The starting design was an 81-residue helical minibinder set against archaeal RNase P component 2.

Target sequence: MKKIKRHRYIYFEVSYVEDSLFCTHPELIQTIQKQTYKLYSKSTKELGLWVIYFDGTIGILKCYHKEKENVIKLLQSLTKIGIKTVIITTYKTSGTIQGISKKKLNYTH

Starting binder: DEEQERLAREIYREMRRRFGDELAEIHREAVERIGLEEEVEAIDLLFKALRIYFRRLEERGMLSREKKKRVMRLAVSVMGV

All structures and outcomes here were computed rather than measured, so every binding effect is a prediction.

Helices 3 and 4 lay across the target's strands. From helix 3, Ile43 and Phe47 rested on target Tyr9 and Ile60 respectively, while Asp44 hydrogen-bonded to target Tyr9 and paired with Lys62. From helix 4, Met72 and Val76 covered target Ile60, Tyr11 and Thr93, and Lys68 and Arg73 formed salt bridges with target Asp55 and Glu13.

The first design, E37S/A42T, changed a loop residue and a helix 3 residue, neither in steady contact with the target. Its predicted consequence for complex formation was a large gain, and it became the working design. The binder shifted, but neither new residue engaged the target, so direct contacts did not explain the gain.

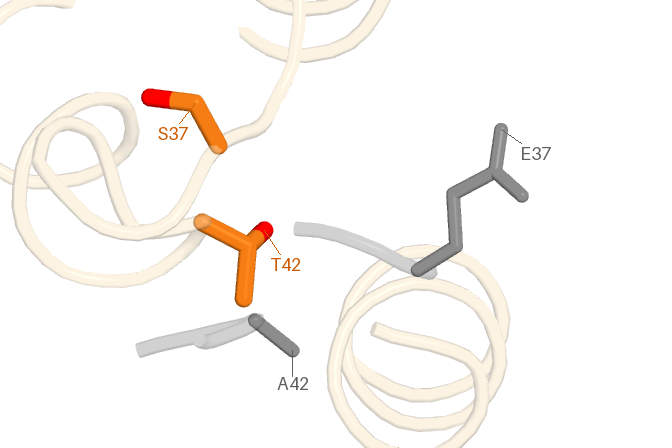
A42T and E37S, with old side chains gray and new ones orange; target residues, otherwise blue, are too distant to appear. Here and below, any dashes link polar atoms that lie close in one sampled model; some don't hold up in repeat predictions, and the text doesn't count them.

S37E/V78I restored the loop glutamate and enlarged helix 4's Val78, which leaned on target Ile100. Per the model, recognition was greatly impaired. Neither new residue held a contact in the altered pose. Losing the Ile100 contact may have mattered, as may undoing Ser37.

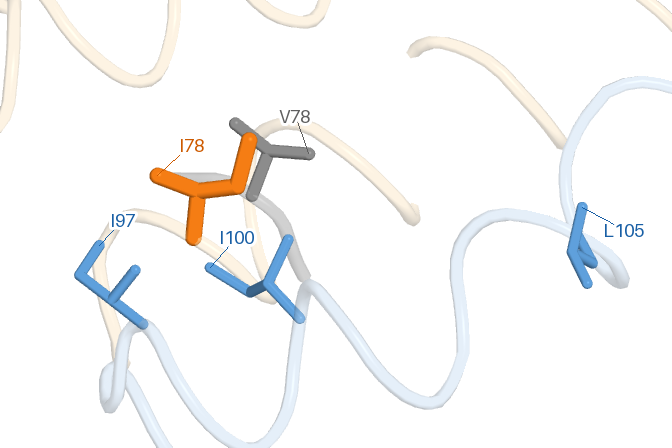
V78I beside target Ile97, Ile100 and Leu105.

R18Y/G80A replaced Arg18 in helix 1, which grazed target Ser101, and Gly80 in the tail, which brushed target Thr93 through Thr96. With these changes, the modelled binder appeared to bind less tightly. Tyr18 had no steady partner, Ala80 only skimmed Thr93, and binder Asp44 stopped packing against target Tyr9, a possible source of the loss.

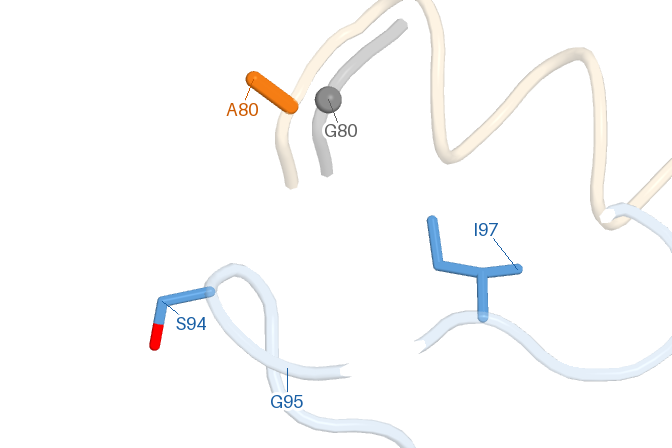
G80A with target Ser94, Gly95 and Ile97.

F54Y/M79E altered helix 3's Phe54, which lay against target Tyr53, and helix 4's Met79, which had no stable contact. Placed in the working design, the pair shifted predicted binding very unfavorably. Tyr54 kept its neighbor and Glu79 made a backbone hydrogen bond with target Ser94, but binder Asp44 and Val81 lost their packing on target Tyr9. A charge at 79 may have suited this largely uncharged patch poorly.

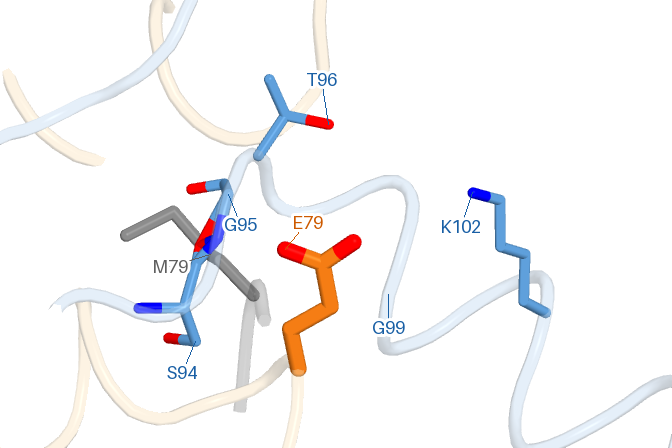
M79E near target Ser94, Gly95 and Thr96, with the old binder laid onto the new pose.

D44A/F54M/L74I removed Asp44's links to target Tyr9 and Lys62, replaced the ring touching target Tyr53, and altered the unengaged Leu74 in helix 4. The computed result was a large loss, with no reliable pose. Alanine can supply neither the hydrogen bond nor the salt bridge, making D44A a plausible, though unisolated, cause.

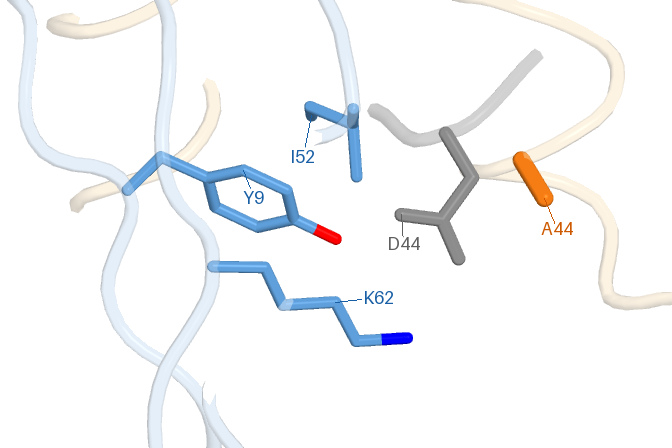
D44A with target Tyr9, Ile52 and Lys62.

L74F/M79L changed two helix 4 residues that lacked steady contacts. Per the model, it probably enhanced recognition, and both changes were carried forward. Phe74 reached target Ile100, and Leu79 settled against target Tyr9, Ile60 and Thr93. As the binder moved, its Glu38, Glu39 and Phe47 picked up target Lys3, Lys62 and Tyr53 respectively. Burying more nonpolar surface likely outweighed some packing lost elsewhere on helix 4.

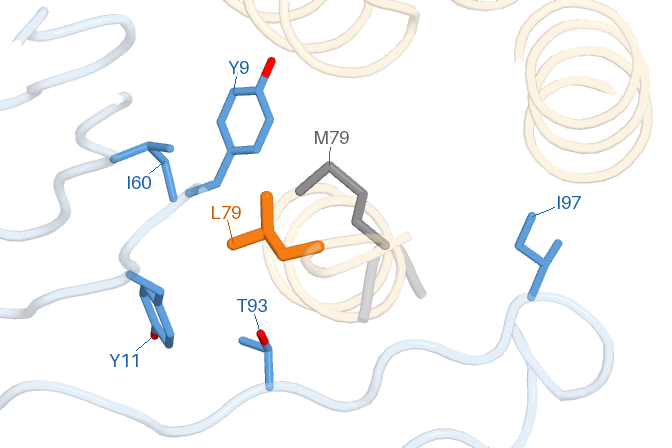
M79L among target Tyr9, Tyr11, Ile60 and Thr93.

E39D/V76L/L79M shortened loop residue Glu39, which had a backbone hydrogen bond with target Lys62, enlarged Val76 on target Tyr11, and returned methionine to the Tyr9, Ile60 and Thr93 patch. The binder was predicted to bind more tightly, and this became the working design. All three positions kept their partners, so a better fit in the adjusted pose was only a possible explanation.

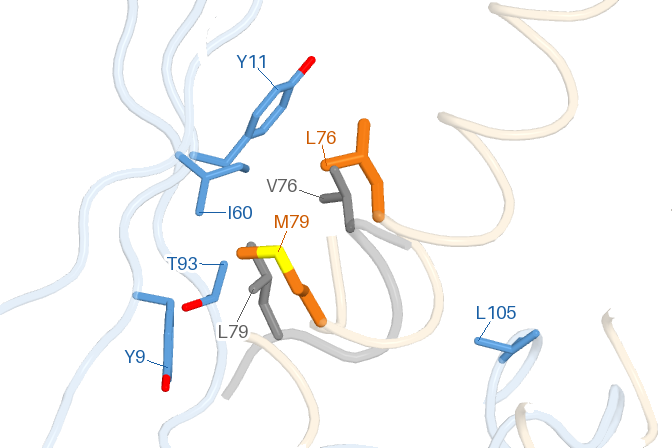
L79M and V76L with target Tyr9, Tyr11, Ile60 and Thr93.

I43V/F54V trimmed two helix 3 residues: Ile43, resting on target Tyr9, and Phe54, now just grazing target Tyr53. In the working design, the pair moved predicted binding sharply downward. No dependable pose emerged. Valine's smaller size and weak helix preference could both have contributed.

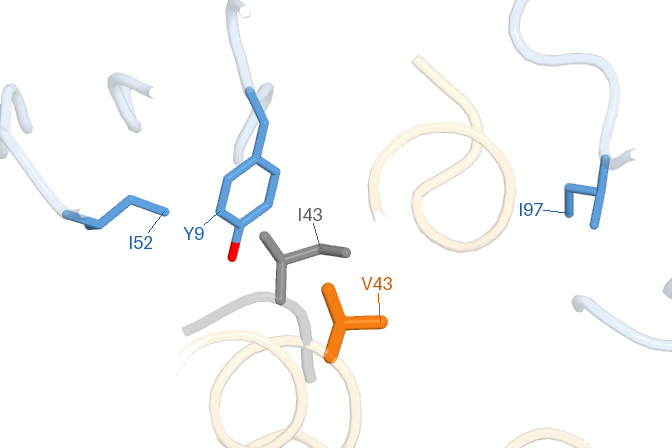
I43V beside target Tyr9, Ile52 and Ile97.

E10L/F54Y changed Glu10 in helix 1, lightly touching target Ser101, and added a hydroxyl to Phe54, at the edge of target Tyr53. The predicted consequence was essentially no difference, and neither change was kept. Leu10 made no lasting contact, while Tyr54 packed against Tyr53. This apparent tolerance of tyrosine pointed toward Glu79 as the earlier problem in F54Y/M79E.

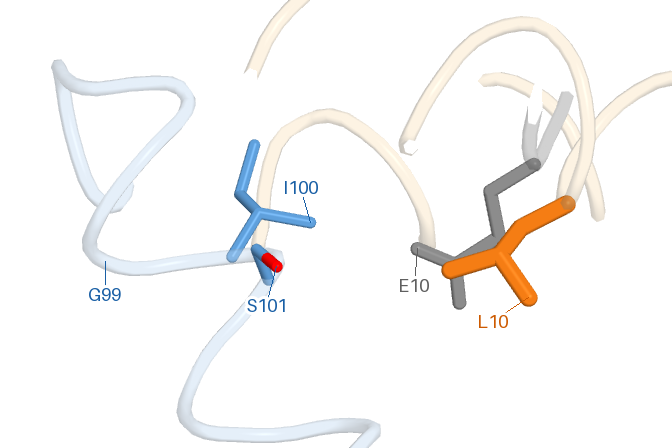
E10L near target Gly99, Ile100 and Ser101.

F54I/M62E replaced the same ring beside target Tyr53, along with binder Met62, a loop residue without a target partner. Per the model, recognition suffered badly. Ile54 still brushed Tyr53 and Glu62 remained unengaged, leaving the loss unexplained by contacts.

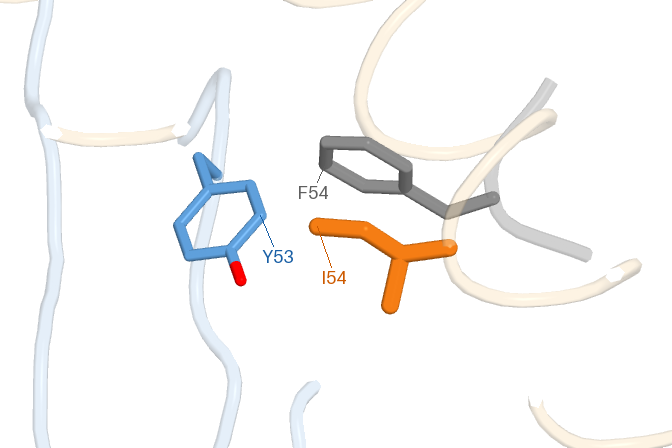
F54I beside target Tyr53.

D44I/F74T replaced the aspartate holding target Tyr9 and Lys62 and the ring resting on target Ile100. With these changes, the binder was expected to bind far less tightly, and it could not be placed with confidence. Isoleucine cannot pair with lysine and threonine offers little nonpolar surface, so either change could have been responsible.

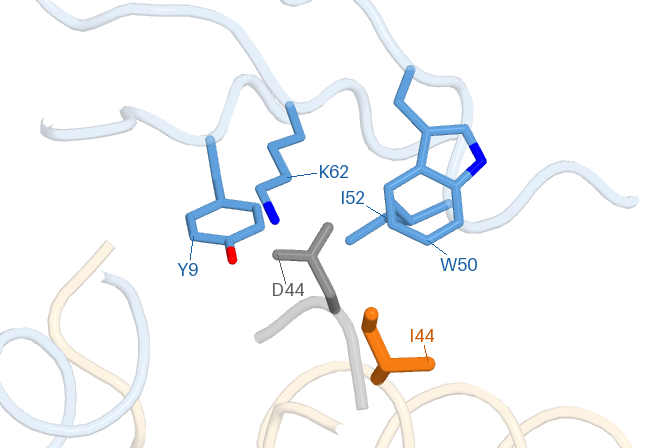
D44I with target Tyr9, Trp50, Ile52 and Lys62.

R51K/L76H changed helix 3's Arg51, which hydrogen-bonded to the target's Ile52 backbone and lay along Tyr53, and Leu76, which covered target Tyr11. Placed in the working design, they shifted computed binding very unfavorably. Lys51 kept both contacts and His76 touched target Tyr11, Tyr91 and Thr93, but binder Val81 left Tyr11 and Thr93, and binder Glu38 lost its bond to target His7. Polar histidine may have fitted worse despite having more neighbors.

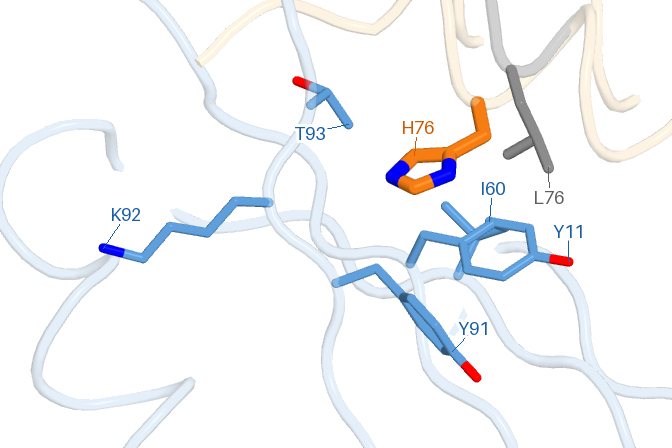
L76H among target Tyr11, Ile60, Tyr91 and Thr93.

M79Y/G80T enlarged Met79, seated on target Tyr9, Ile60 and Thr93, and its unengaged neighbor Gly80. The predicted effect on complex formation was a large loss. Tyr79 hydrogen-bonded to the target's His7 backbone and lay against Tyr9, Ser94 and Gly95, while Thr80 made a backbone hydrogen bond with Ser94. The ring was perhaps too bulky for methionine's seat, and the new bonds apparently did not compensate.

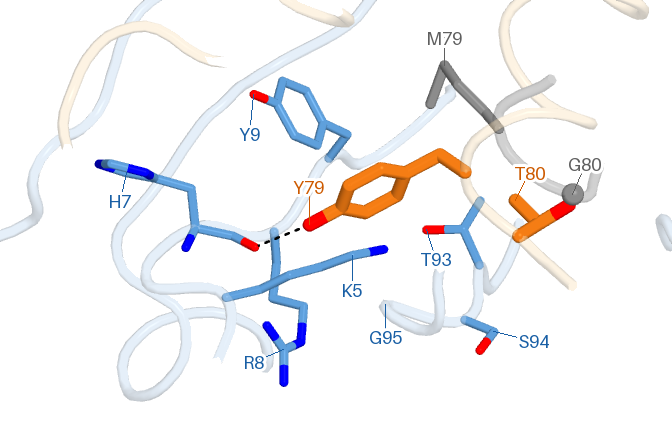
M79Y and G80T with target His7, Tyr9, Thr93, Ser94 and Gly95.

E38D/R51I shortened loop residue Glu38, which had a salt bridge to target Arg6 and a backbone hydrogen bond with His7, and took Arg51 from target Ile52 and Tyr53. Per the model, recognition was severely impaired. Asp38 lost both partners, Ile51 only grazed Ile52, and binder Asp39 released target Lys62. Both new side chains may have lacked the necessary reach.

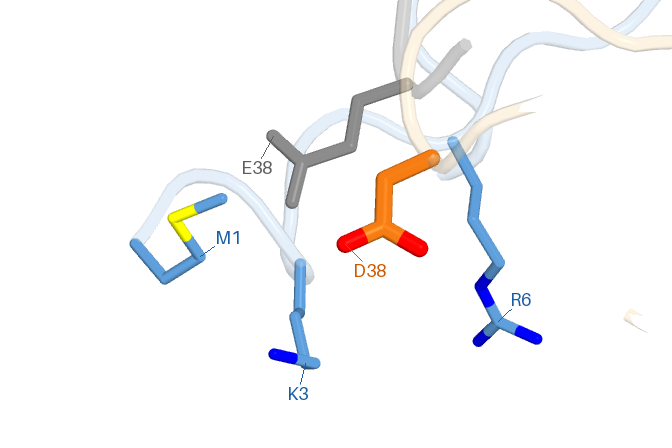
E38D near target Met1, Lys3 and Arg6.

I43Q/F74N put amides in place of Ile43, on target Tyr9, and Phe74, on target Ile100. The modelled binder appeared to bind much less tightly. Gln43 stayed against Tyr9, but Asn74 held nothing, and binder Leu7, Glu38 and Asp39 lost contacts as the pose moved. Polar groups were probably poor substitutes for hydrophobic packing here.

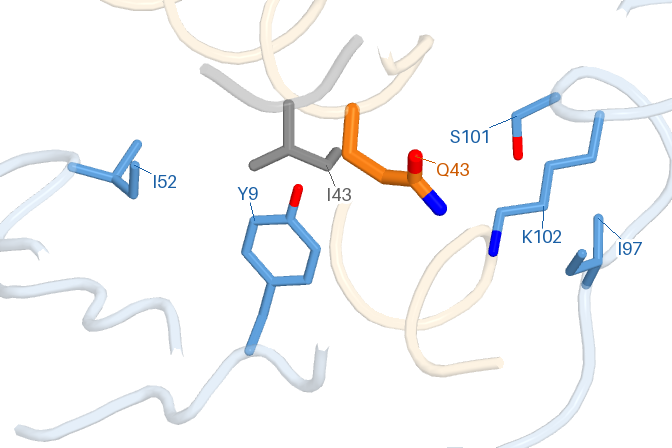
I43Q with target Tyr9, Ile52 and Ile97.

E38V/K68H replaced Glu38, linked to target Arg6 and His7, and helix 4's Lys68, paired with target Asp55. Introduced into the working design, the changes greatly weakened predicted binding and left no trustworthy pose. Removing two salt bridges was a likely reason, since valine is uncharged and histidine mostly neutral.

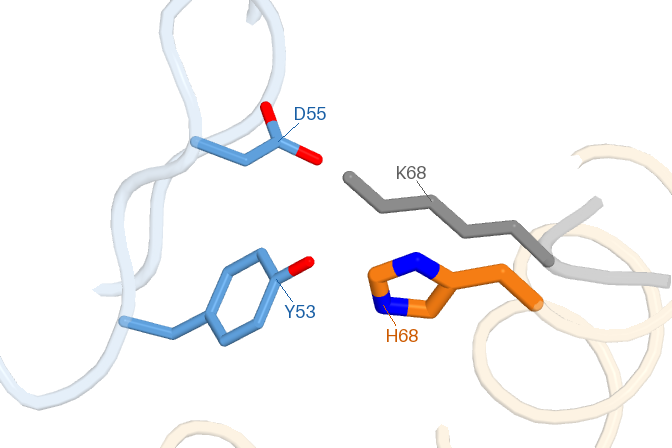
K68H near target Tyr53 and Asp55, with the variant laid onto the earlier design's pose.

The best design overall was the one produced by E39D/V76L/L79M. It differed from the start by E37S/E39D/A42T/L74F/V76L and was predicted to bind far better, with a confidently modelled interface.

Final binder: DEEQERLAREIYREMRRRFGDELAEIHREAVERIGLSEDVETIDLLFKALRIYFRRLEERGMLSREKKKRVMRFALSVMGV

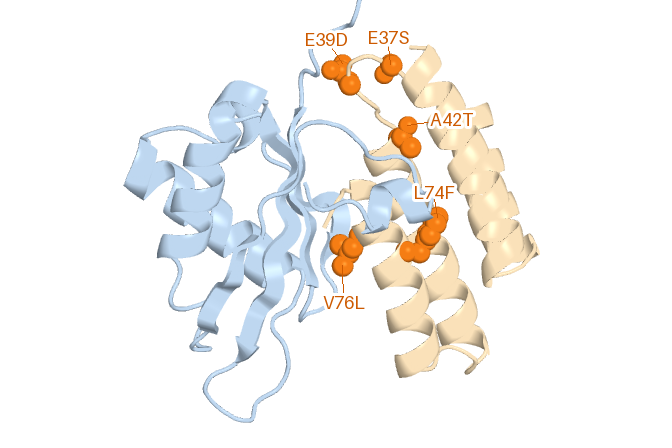
The final complex, with the target pale blue, the binder pale orange and side chains differing from the start as orange spheres.

Because changes always came in groups, preferences at single positions remained inferences. The predictions favored a hydrophobic face over the target's strands: binder Ile43 on Tyr9, Phe47 on Ile52, Tyr53 and Ile60, Met72 on Tyr53 and Ile58, Leu76 on Tyr11, and methionine or leucine at 79 against Tyr9, Ile60 and Thr93. Binder Phe74 and Val78 extended that face to Ile100 in a target loop.

Around it, they favored matched polar partners: binder Asp44 for Tyr9 and Lys62, a long acidic side chain at 38 for Arg6, Arg51 for the Ile52 backbone, and Lys68 for Asp55. Serine at binder position 37, an aromatic ring at 54 and glycine at 80 also accompanied the better designs. The predictions disfavored designs that shortened or neutralized the charged anchors, put polar residues at 43, 74 or 76, or placed a charge or bulky ring at 79.